# Fitting an antibody to a greasy strip with charged edges

How do you cover a strip of hydrophobic side chains and exposed backbone while also satisfying the charges around it? That is the problem posed by this site on UPF0434 protein CMQ85_03870, from a Gammaproteobacteria bacterium. Our binder is an antibody Fv. Every structure and every verdict on binding here comes from computation, with no experiment behind it.

The target sequence: MNKNLLNMLVCPVTKSKLYYNKVSNELISLPARLAFKIKDDIPVMLESEARQIDHDEYEKFKELFLK

The starting antibody: VH: QVQLQESGPGLVKPSETLSLTCTVSGGSISRGIYYWGWIRQPPGKGLEWIGSITALGSTYYNPSLKSRVTISVDTSKNQFSLKMNSMTAADTAVYYCARLEGLIRLRVENRIHILVAYWGQGTLVTVSS VL: QSALTQPPSVSGAPGQRVAISCTGSSANLGGGSLVHWYQQLPRTAPKLLIYGKDSRYSGVPDRFSGSQSGTSASLVITGLQPEDEADYFCQSNGDDPYTLVFGTGTKVTVL

In silico complex, binder last:
């Protein structure tokens, strides 16, 4: 994921910053507890197509992305 | 799950103004970055986008209809509305309200490939004397 | 604003393949606007079927596929089922990216 593009994106639900998870190739919204997939280098930022993040995964992402 | 419901008169006389309201439930108009739209379909014919509005009141209109269309939003009632002046028989159609979404969302609004994510049930409006 | 052009109708027997074209101009499809597709079953509102040229919306069977190149896009239904009998509309954005332009619509008939 290009860092300049990532900084230009916002969560469509909360308007918050997004974090890139390299392992799953997803954009993570921590306030929304949503993960947005990237297909053919296009972020899919439709709320209904987003994956829900459960509590354990959420805590893992907090540790990874928030110090 | 977000749901949209159109309300308003089913019959309008020629030259009069159509007034429709869309009530949004299961979600908030103020939440997220969405476009709240009106789309119509004459019986047995295709779809025509009328216009859209954001929670902050920015409007976008079909150029062919712009001169007689006003779309408004009332976030406190979780509603948005359509007014269309000077109705004629050609305006007889099913009117849908809708939530429109961009495929990509950037901090600066530009190329976002807008689509219709959710549709209301539609309401038939007949223009007849 | 010009509607996107679709054939008025296509038909096929159950199990067959049908294809629906969607032709635009340099101002919309040729200008990089991605095509989306909607299915409208009789007496119902349209629903999103394919987005971003080739992505299936959640719950859409994999017998539906989309593609886009140049000023044209295509929706393909393989293994045609009786429940696929519906109207199908393509949609893009116009010169102004905040406007929506629909195709003329295609009725799919299952023989």
């Amino acid at each position: 994921m290009n860092k300049n593009l990532l900084n230009m994106l916002v969560c469509p639900v909360t308007k918050s910053k997004l974090y890139y998870n390299k392992v799953s190739n997803e954009l993570i919204s921590l306030p929304a507890r949503l993960a947005f997939k990237i297909k053919d280098d296009i972020p899919v930022m439709l709320e209904s197509e987003a994956r829900q993040i459960d509590h354990d995964e959420y805590e893992k992402f907090k540790e990874l992305f928030l110090k | 799950q977000v749901q949209l419901q159109e309300s308003g008169p089913g019959l309008v006389k020629p030259s009069e103004t159509l007034s429709l309201t869309c009530t949004v439930s299961g979600g908030s108009i103020s939440r997220g970055i969405y476009y709240w739209g009106w789309i119509r379909q004459p019986p047995g014919k295709g779809l025509e986008w009328i216009g859209s509005i954001t929670a902050l009141g920015s409007t976008y209109y079909n150029p062919s209809l712009k001169s007689r269309v006003t779309i408004s939003v009332d976030t406190s009632k979780n509603q948005f509305s359509l007014k269309m002046n000077s109705m004629t028989a050609a305006d007889t159609a099913v009117y849908y309200c809708a939530r429109l979404e961009g495929l990509i969302r950037l901090r600066v609004e530009n190329r976002i490939h807008i689509l219709v994510a959710y549709w209301g049930q539609g309401t038939l409006v007949t223009v007849s004397s | 604003q010009s509607a996107l052009t679709q054939p008025p109708s296509v038909s096929g027997a159950p199990g067959q393949r049908v294809a629906i074209s969607c032709t635009g101009s340099s101002a919309n499809l040729g200008g990089g606007s991605l095509v989306h597709w909607y299915q409208q079953l009789p007496r119902t509102a349209p629903k999103l079927l394919i987005y971003g040229k080739d992505s299936r919306y959640s719950g859409v069977p994999d017998r539906f596929s989309g593609s886009q190149s140049g000023t044209s896009a295509s929706l393909v239904i393989t293994g045609l089922q009786p429940e696929d009998e519906a109207d199908y509309f393509c949609q893009s954005n116009g010169d102004d990216p905040y406007t929506l332009v629909f195709g003329t619509g295609t009725k799919v008939t299952v023989l």

Numbering runs sequentially along each chain. H: and L: mark the antibody's heavy and light chains, and residues without a prefix belong to the target.

At the start, CDR-H3 lies against Met8 to Val10 and Ile42 to Leu46. CDR-H1 meets the loop from Pro12 to Lys15, H:Arg99 pairs with Glu47, and the light chain reaches Lys39, Ser48 and Glu49. In each round, a script alters the running best.

## 1. H:R31S and H:I33T

Together, H:R31S and H:I33T leave the antibody a stronger predicted binder. In CDR-H1, H:Arg31 only grazes Val13, and the serine brushes Val13 through Lys15. The threonine keeps the isoleucine's backbone hydrogen bond to Pro12, but rests against that proline instead of Lys15.

Nearby, H:Ser30 and H:Tyr34 gain hydrogen bonds, while H:Gly32 and H:Leu103 lose some. Smaller side chains may let the loop settle differently, though we cannot divide the credit. We carry both forward.

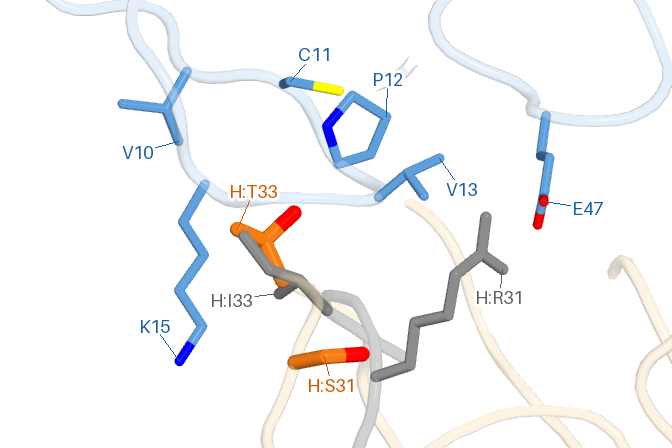
H:I33T and H:R31S near Pro12, Val13 and Lys15, with old side chains gray, new ones orange and target residues blue. Throughout, dashed lines are the polar contacts of just the one model drawn; only those that persist from model to model count as bonds in the text.

## 2. H:G102Y

One would expect the H:G102Y variant to bind far more tightly than the running best. The glycine in CDR-H3 has no lasting contact, whereas the tyrosine lightly touches Pro12, Met45 and Leu46. Next door, H:Glu101 trades packing on Leu46 for a hydrogen bond to the Glu47 backbone, despite their like charges.

Those light touches hardly explain so large a gain. Plausibly, the ring suits its hydrophobic surroundings, and replacing glycine steadies the loop. We keep it.

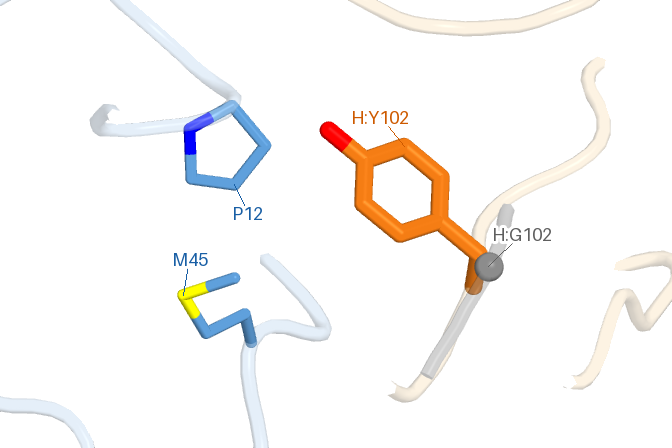
H:G102Y beside Pro12 and Met45.

## 3. L:N93W

Honestly, the L:N93W mutant looks like an improvement in predicted binding. Yet neither asparagine nor tryptophan at this CDR-L3 position holds a contact with the target.

The differences appear on the heavy chain. H:Ser31 gains a hydrogen bond to the backbone of Val13, and H:Tyr34 to those of Met45 and Glu47, while H:Leu106 lets go of Met1 and Asn2. The effect is presumably indirect, and the tryptophan stays.

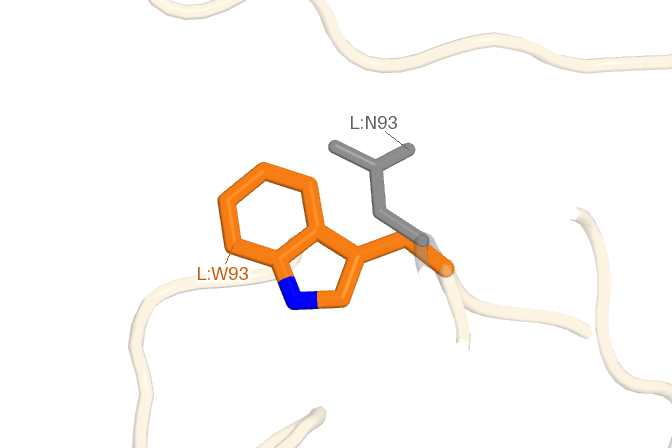
L:N93W, with no target residue near enough to draw.

## 4. H:R105L, H:E109K, H:N110G and L:L29I

The combination of H:R105L, H:E109K, H:N110G and L:L29I makes a stronger binder in the model. H:Arg105 by now leans on Ile42, and leucine does the same without bringing a charge to that greasy side chain. H:Lys109 skims Leu5, where the glutamate has no steady contact, and H:Gly110 gives up most of the asparagine's packing there. Position L:29 stays off the target.

H:Ile104 also picks up Pro43, while H:Leu106 loses Leu6. No single substitution can claim the gain, and all four join the running best.

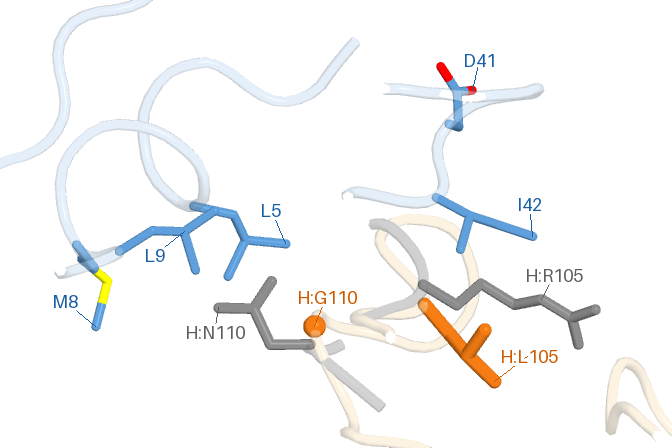
H:R105L and H:N110G with Leu5, Met8, Leu9, Asp41 and Ile42.

## 5. L:Y57F

We would expect the L:Y57F variant to bind about as tightly as the running best. Removing this CDR-L2 hydroxyl costs the hydrogen bond to Ser48, but the ring still lies against Glu49. That bond seems to be worth little, perhaps because water can replace it. The running best keeps its tyrosine.

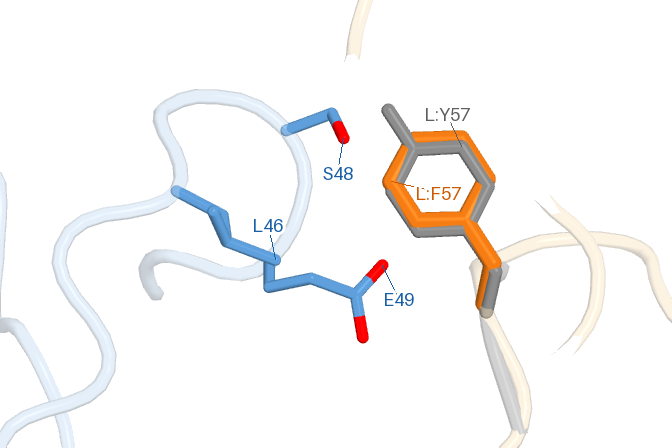
L:Y57F near Leu46, Ser48 and Glu49.

## 6. H:Y34F, H:G110L, L:L34I and L:Y51F

The mutant carrying H:Y34F, H:G110L, L:L34I and L:Y51F looks like a big step backward in predicted binding. H:Phe34 keeps Pro12 and Val13 but loses its packing on Glu47 and the hydrogen bonds to the Met45 and Glu47 backbone. In the framework, L:Phe51 retains the tyrosine's packing but cannot hydrogen-bond to Lys37 and Glu49.

H:Leu110 adds contact with Met8 and Leu9, and position L:34 still only grazes Ile42. Meanwhile, H:Tyr102 and H:Ile104 both loosen their hold on Met45. Lost hydroxyls or added bulk could be responsible, and we discard the set.

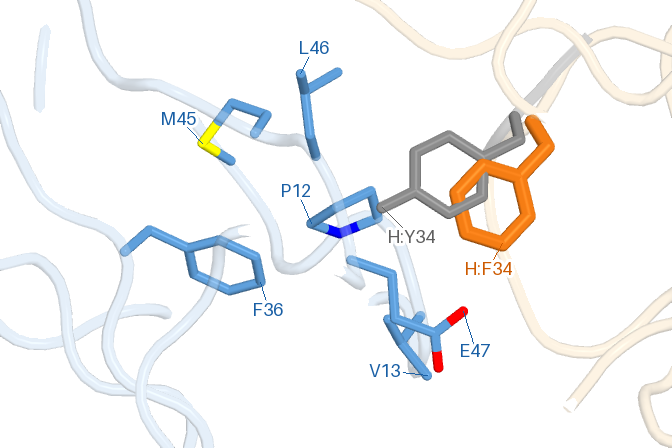
H:Y34F among Pro12, Val13, Met45 and Glu47.

## 7. H:S31R

Restoring arginine with H:S31R leaves an equally good binder, by prediction. The serine's hydrogen bond to the Val13 backbone gives way to packing on Thr14, and H:Thr33 slips off Lys15. Either residue appears acceptable, which hints that the threonine mattered more in round 1, although the background has since changed. Serine stays.

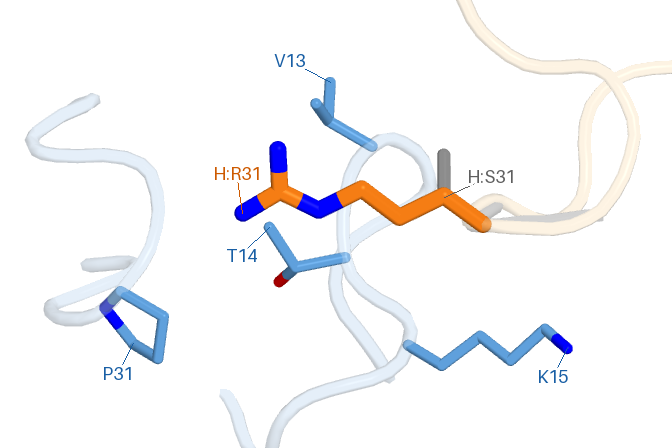
H:S31R beside Val13, Thr14 and Lys15.

## 8. H:I104S

One would expect the H:I104S variant to bind much more weakly than the running best. The isoleucine nestles against Leu9, Pro43 and Met45 and pairs its backbone with Pro43. Serine still hydrogen-bonds to the Pro43 backbone, but all that packing disappears, and H:Tyr34 comes off Pro12 and Val13.

New hydrogen bonds elsewhere fail to compensate. I infer that this spot needs hydrophobic bulk, and we keep isoleucine.

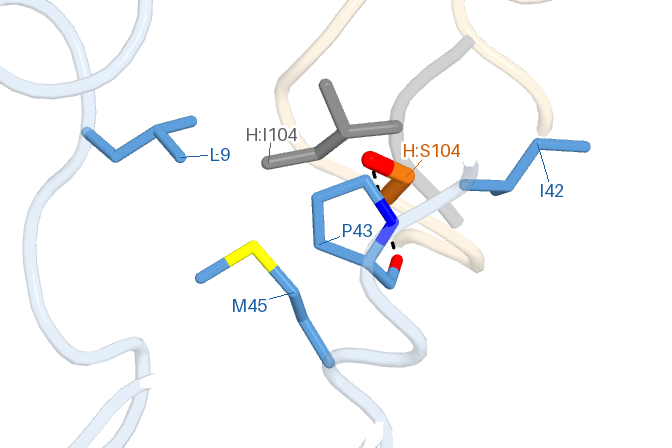
H:I104S against Leu9, Ile42, Pro43 and Met45.

## 9. H:S31F, H:Y34E, H:Y102L and H:L105W

With H:S31F, H:Y34E, H:Y102L and H:L105W, the prediction takes a long step backward. The model cannot place this antibody reliably, so we have no new contacts to read.

The original residues hold Val13, Pro12, Met45 and Ile42 among them. A glutamate replacing the ring beside Glu47 could be repelled, and the larger side chains could crowd the site, but these are guesses. None is kept.

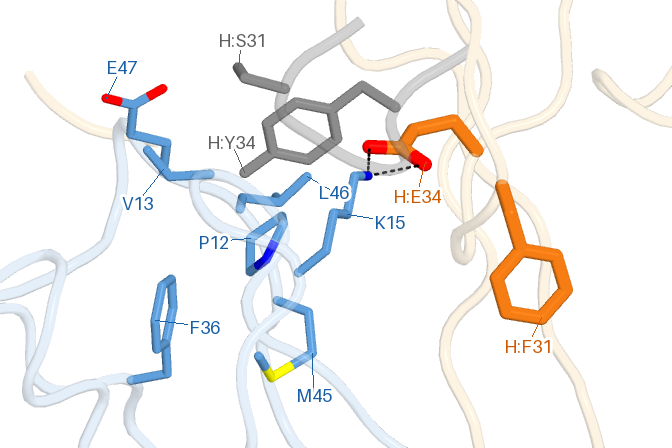
H:Y34E and H:S31F with Pro12, Val13, Lys15 and Glu47.

## 10. H:Y118S

H:Y118S leaves predicted binding about where it is. The tyrosine, at the end of CDR-H3, only brushes Ser48, and the serine makes no steady contact. L:Tyr57 gains packing on Ser48, while H:Tyr34 loses Val13. This ring seems peripheral, and the running best is unchanged.

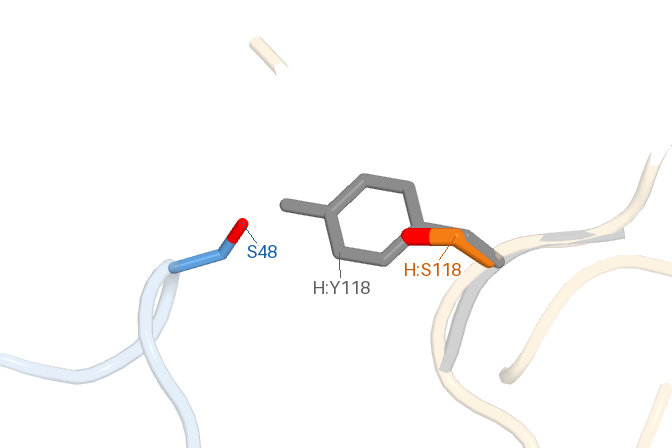
H:Y118S near Ser48.

## 11. H:Y34F

One would expect H:Y34F, on its own, to bind roughly as tightly as the running best. As in round 6, the ring stays on Pro12 and Val13 while the contacts with Met45 and Glu47 vanish.

So the hydroxyl appears dispensable, and that earlier loss must involve the other substitutions, alone or in combination with this one. We stay with tyrosine.

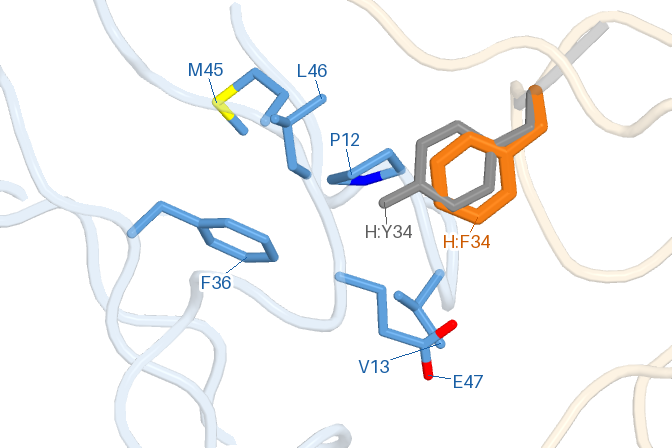
H:Y34F with Pro12, Val13, Phe36, Met45 and Glu47.

## 12. H:Y102E

Frankly, the H:Y102E mutant looks like a major setback for modelled binding. In the running best, the tyrosine packs against Met45 and shares a backbone hydrogen bond with it. Glutamate loses both and merely skims Met45 and Leu46, while CDR-H1 loses contacts with Val13.

A carboxylate is probably a poor match for this hydrophobic patch, especially with H:Glu101 and Glu47 nearby. Since glycine also fares much worse, the position seems to favor a large, uncharged side chain. Tyrosine stays.

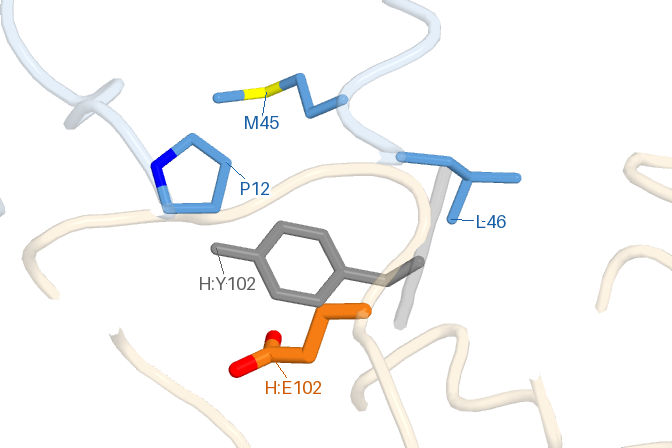
H:Y102E beside Pro12, Met45 and Leu46.

## 13. L:S58R

L:S58R gives a binder of much the same computed strength. The backbone at this CDR-L2 position keeps its hydrogen bond to Glu49, while the serine's side-chain bond is exchanged for packing on Ser48. You might anticipate a salt bridge with Glu49, but none appears. We retain serine.

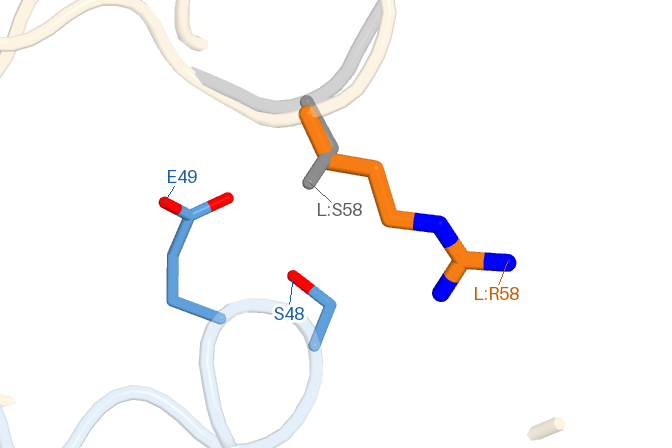
L:S58R next to Ser48 and Glu49.

## 14. H:G32E, H:Y102K, H:I104D and L:L34T

We would expect the variant with H:G32E, H:Y102K, H:I104D and L:L34T to bind far more weakly than the running best. No trustworthy binding arrangement emerges, so only the old contacts can guide us.

H:Gly32 and L:Leu34 touch the target lightly, whereas H:Tyr102 and H:Ile104 both press on Met45. Charging that hydrophobic pair is a likely cause, consistent with rounds 8 and 12, though it is not isolated here. We drop all four.

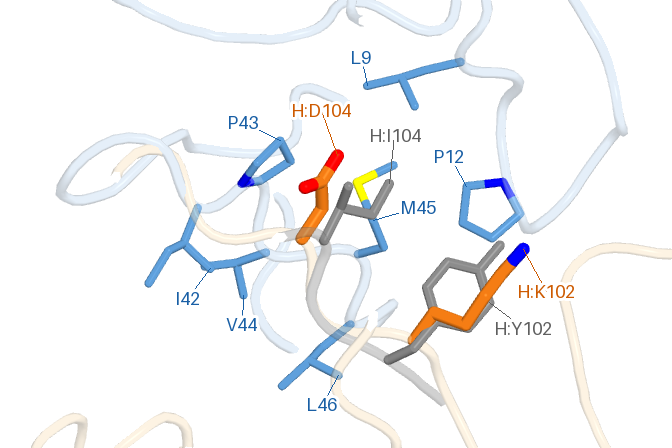
H:I104D and H:Y102K laid onto the earlier design's pose, with Leu9, Pro12, Pro43 and Met45.

## 15. L:R56Q

Honestly, the L:R56Q mutant looks like a wash in the prediction. Arginine and glutamine alike make only glancing contact with Glu49, so this CDR-L2 charge apparently contributes little. The running best stands.

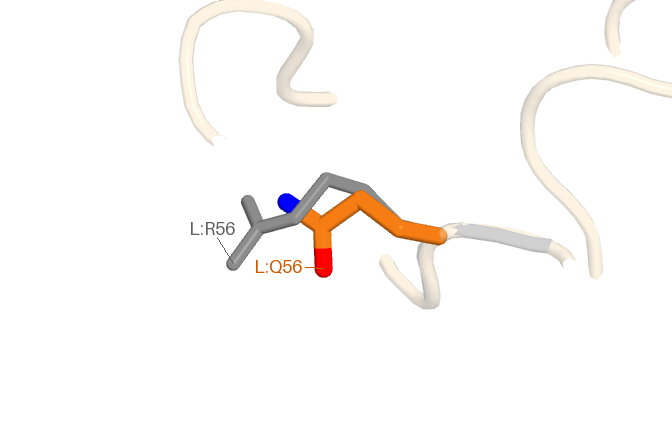
L:R56Q, with no target residue close enough to show.

## What this target wants

The best design is the one from round 4, carrying H:R31S, H:I33T, H:G102Y, H:R105L, H:E109K, H:N110G, L:L29I and L:N93W. It is predicted to bind far better than the starting antibody, with a confidently modelled interface.

Its sequence: VH: QVQLQESGPGLVKPSETLSLTCTVSGGSISSGTYYWGWIRQPPGKGLEWIGSITALGSTYYNPSLKSRVTISVDTSKNQFSLKMNSMTAADTAVYYCARLEYLILLRVKGRIHILVAYWGQGTLVTVSS VL: QSALTQPPSVSGAPGQRVAISCTGSSANIGGGSLVHWYQQLPRTAPKLLIYGKDSRYSGVPDRFSGSQSGTSASLVITGLQPEDEADYFCQSWGDDPYTLVFGTGTKVTVL

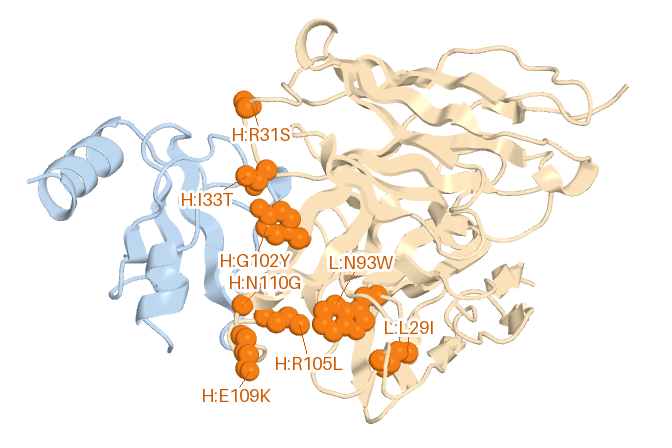
The whole final complex, with the target pale blue, the binder pale orange and side chains that differ from the start as orange spheres.

The predictions favor a hydrophobic CDR-H3 that pairs its backbone with Asp41, Pro43 and Met45. The clearest preferences are for a large, uncharged residue such as tyrosine at H:102, against Met45, and a bulky aliphatic one such as isoleucine at H:104, against Leu9, Pro43 and Met45. Leucines at H:103, H:105, H:106 and H:115 extend the cover, though none is tested alone. At H:34, either tyrosine or phenylalanine serves against Pro12 and Val13.

Around this core, the model pairs H:Arg99 with Glu47, H:Arg107 with Asp41 and L:Asp54 with Lys39, while L:Tyr51 hydrogen-bonds to Lys37 and Glu49. Their individual worth is unknown. Positions H:31, H:118 and L:56 to L:58 tolerate the single substitutions tried, and tryptophan at L:93 helps without touching the target.

Above all, the predictions argue against putting charged or small polar side chains where CDR-H3 covers Met45 and its neighbors, even when hydrogen bonds appear elsewhere in return.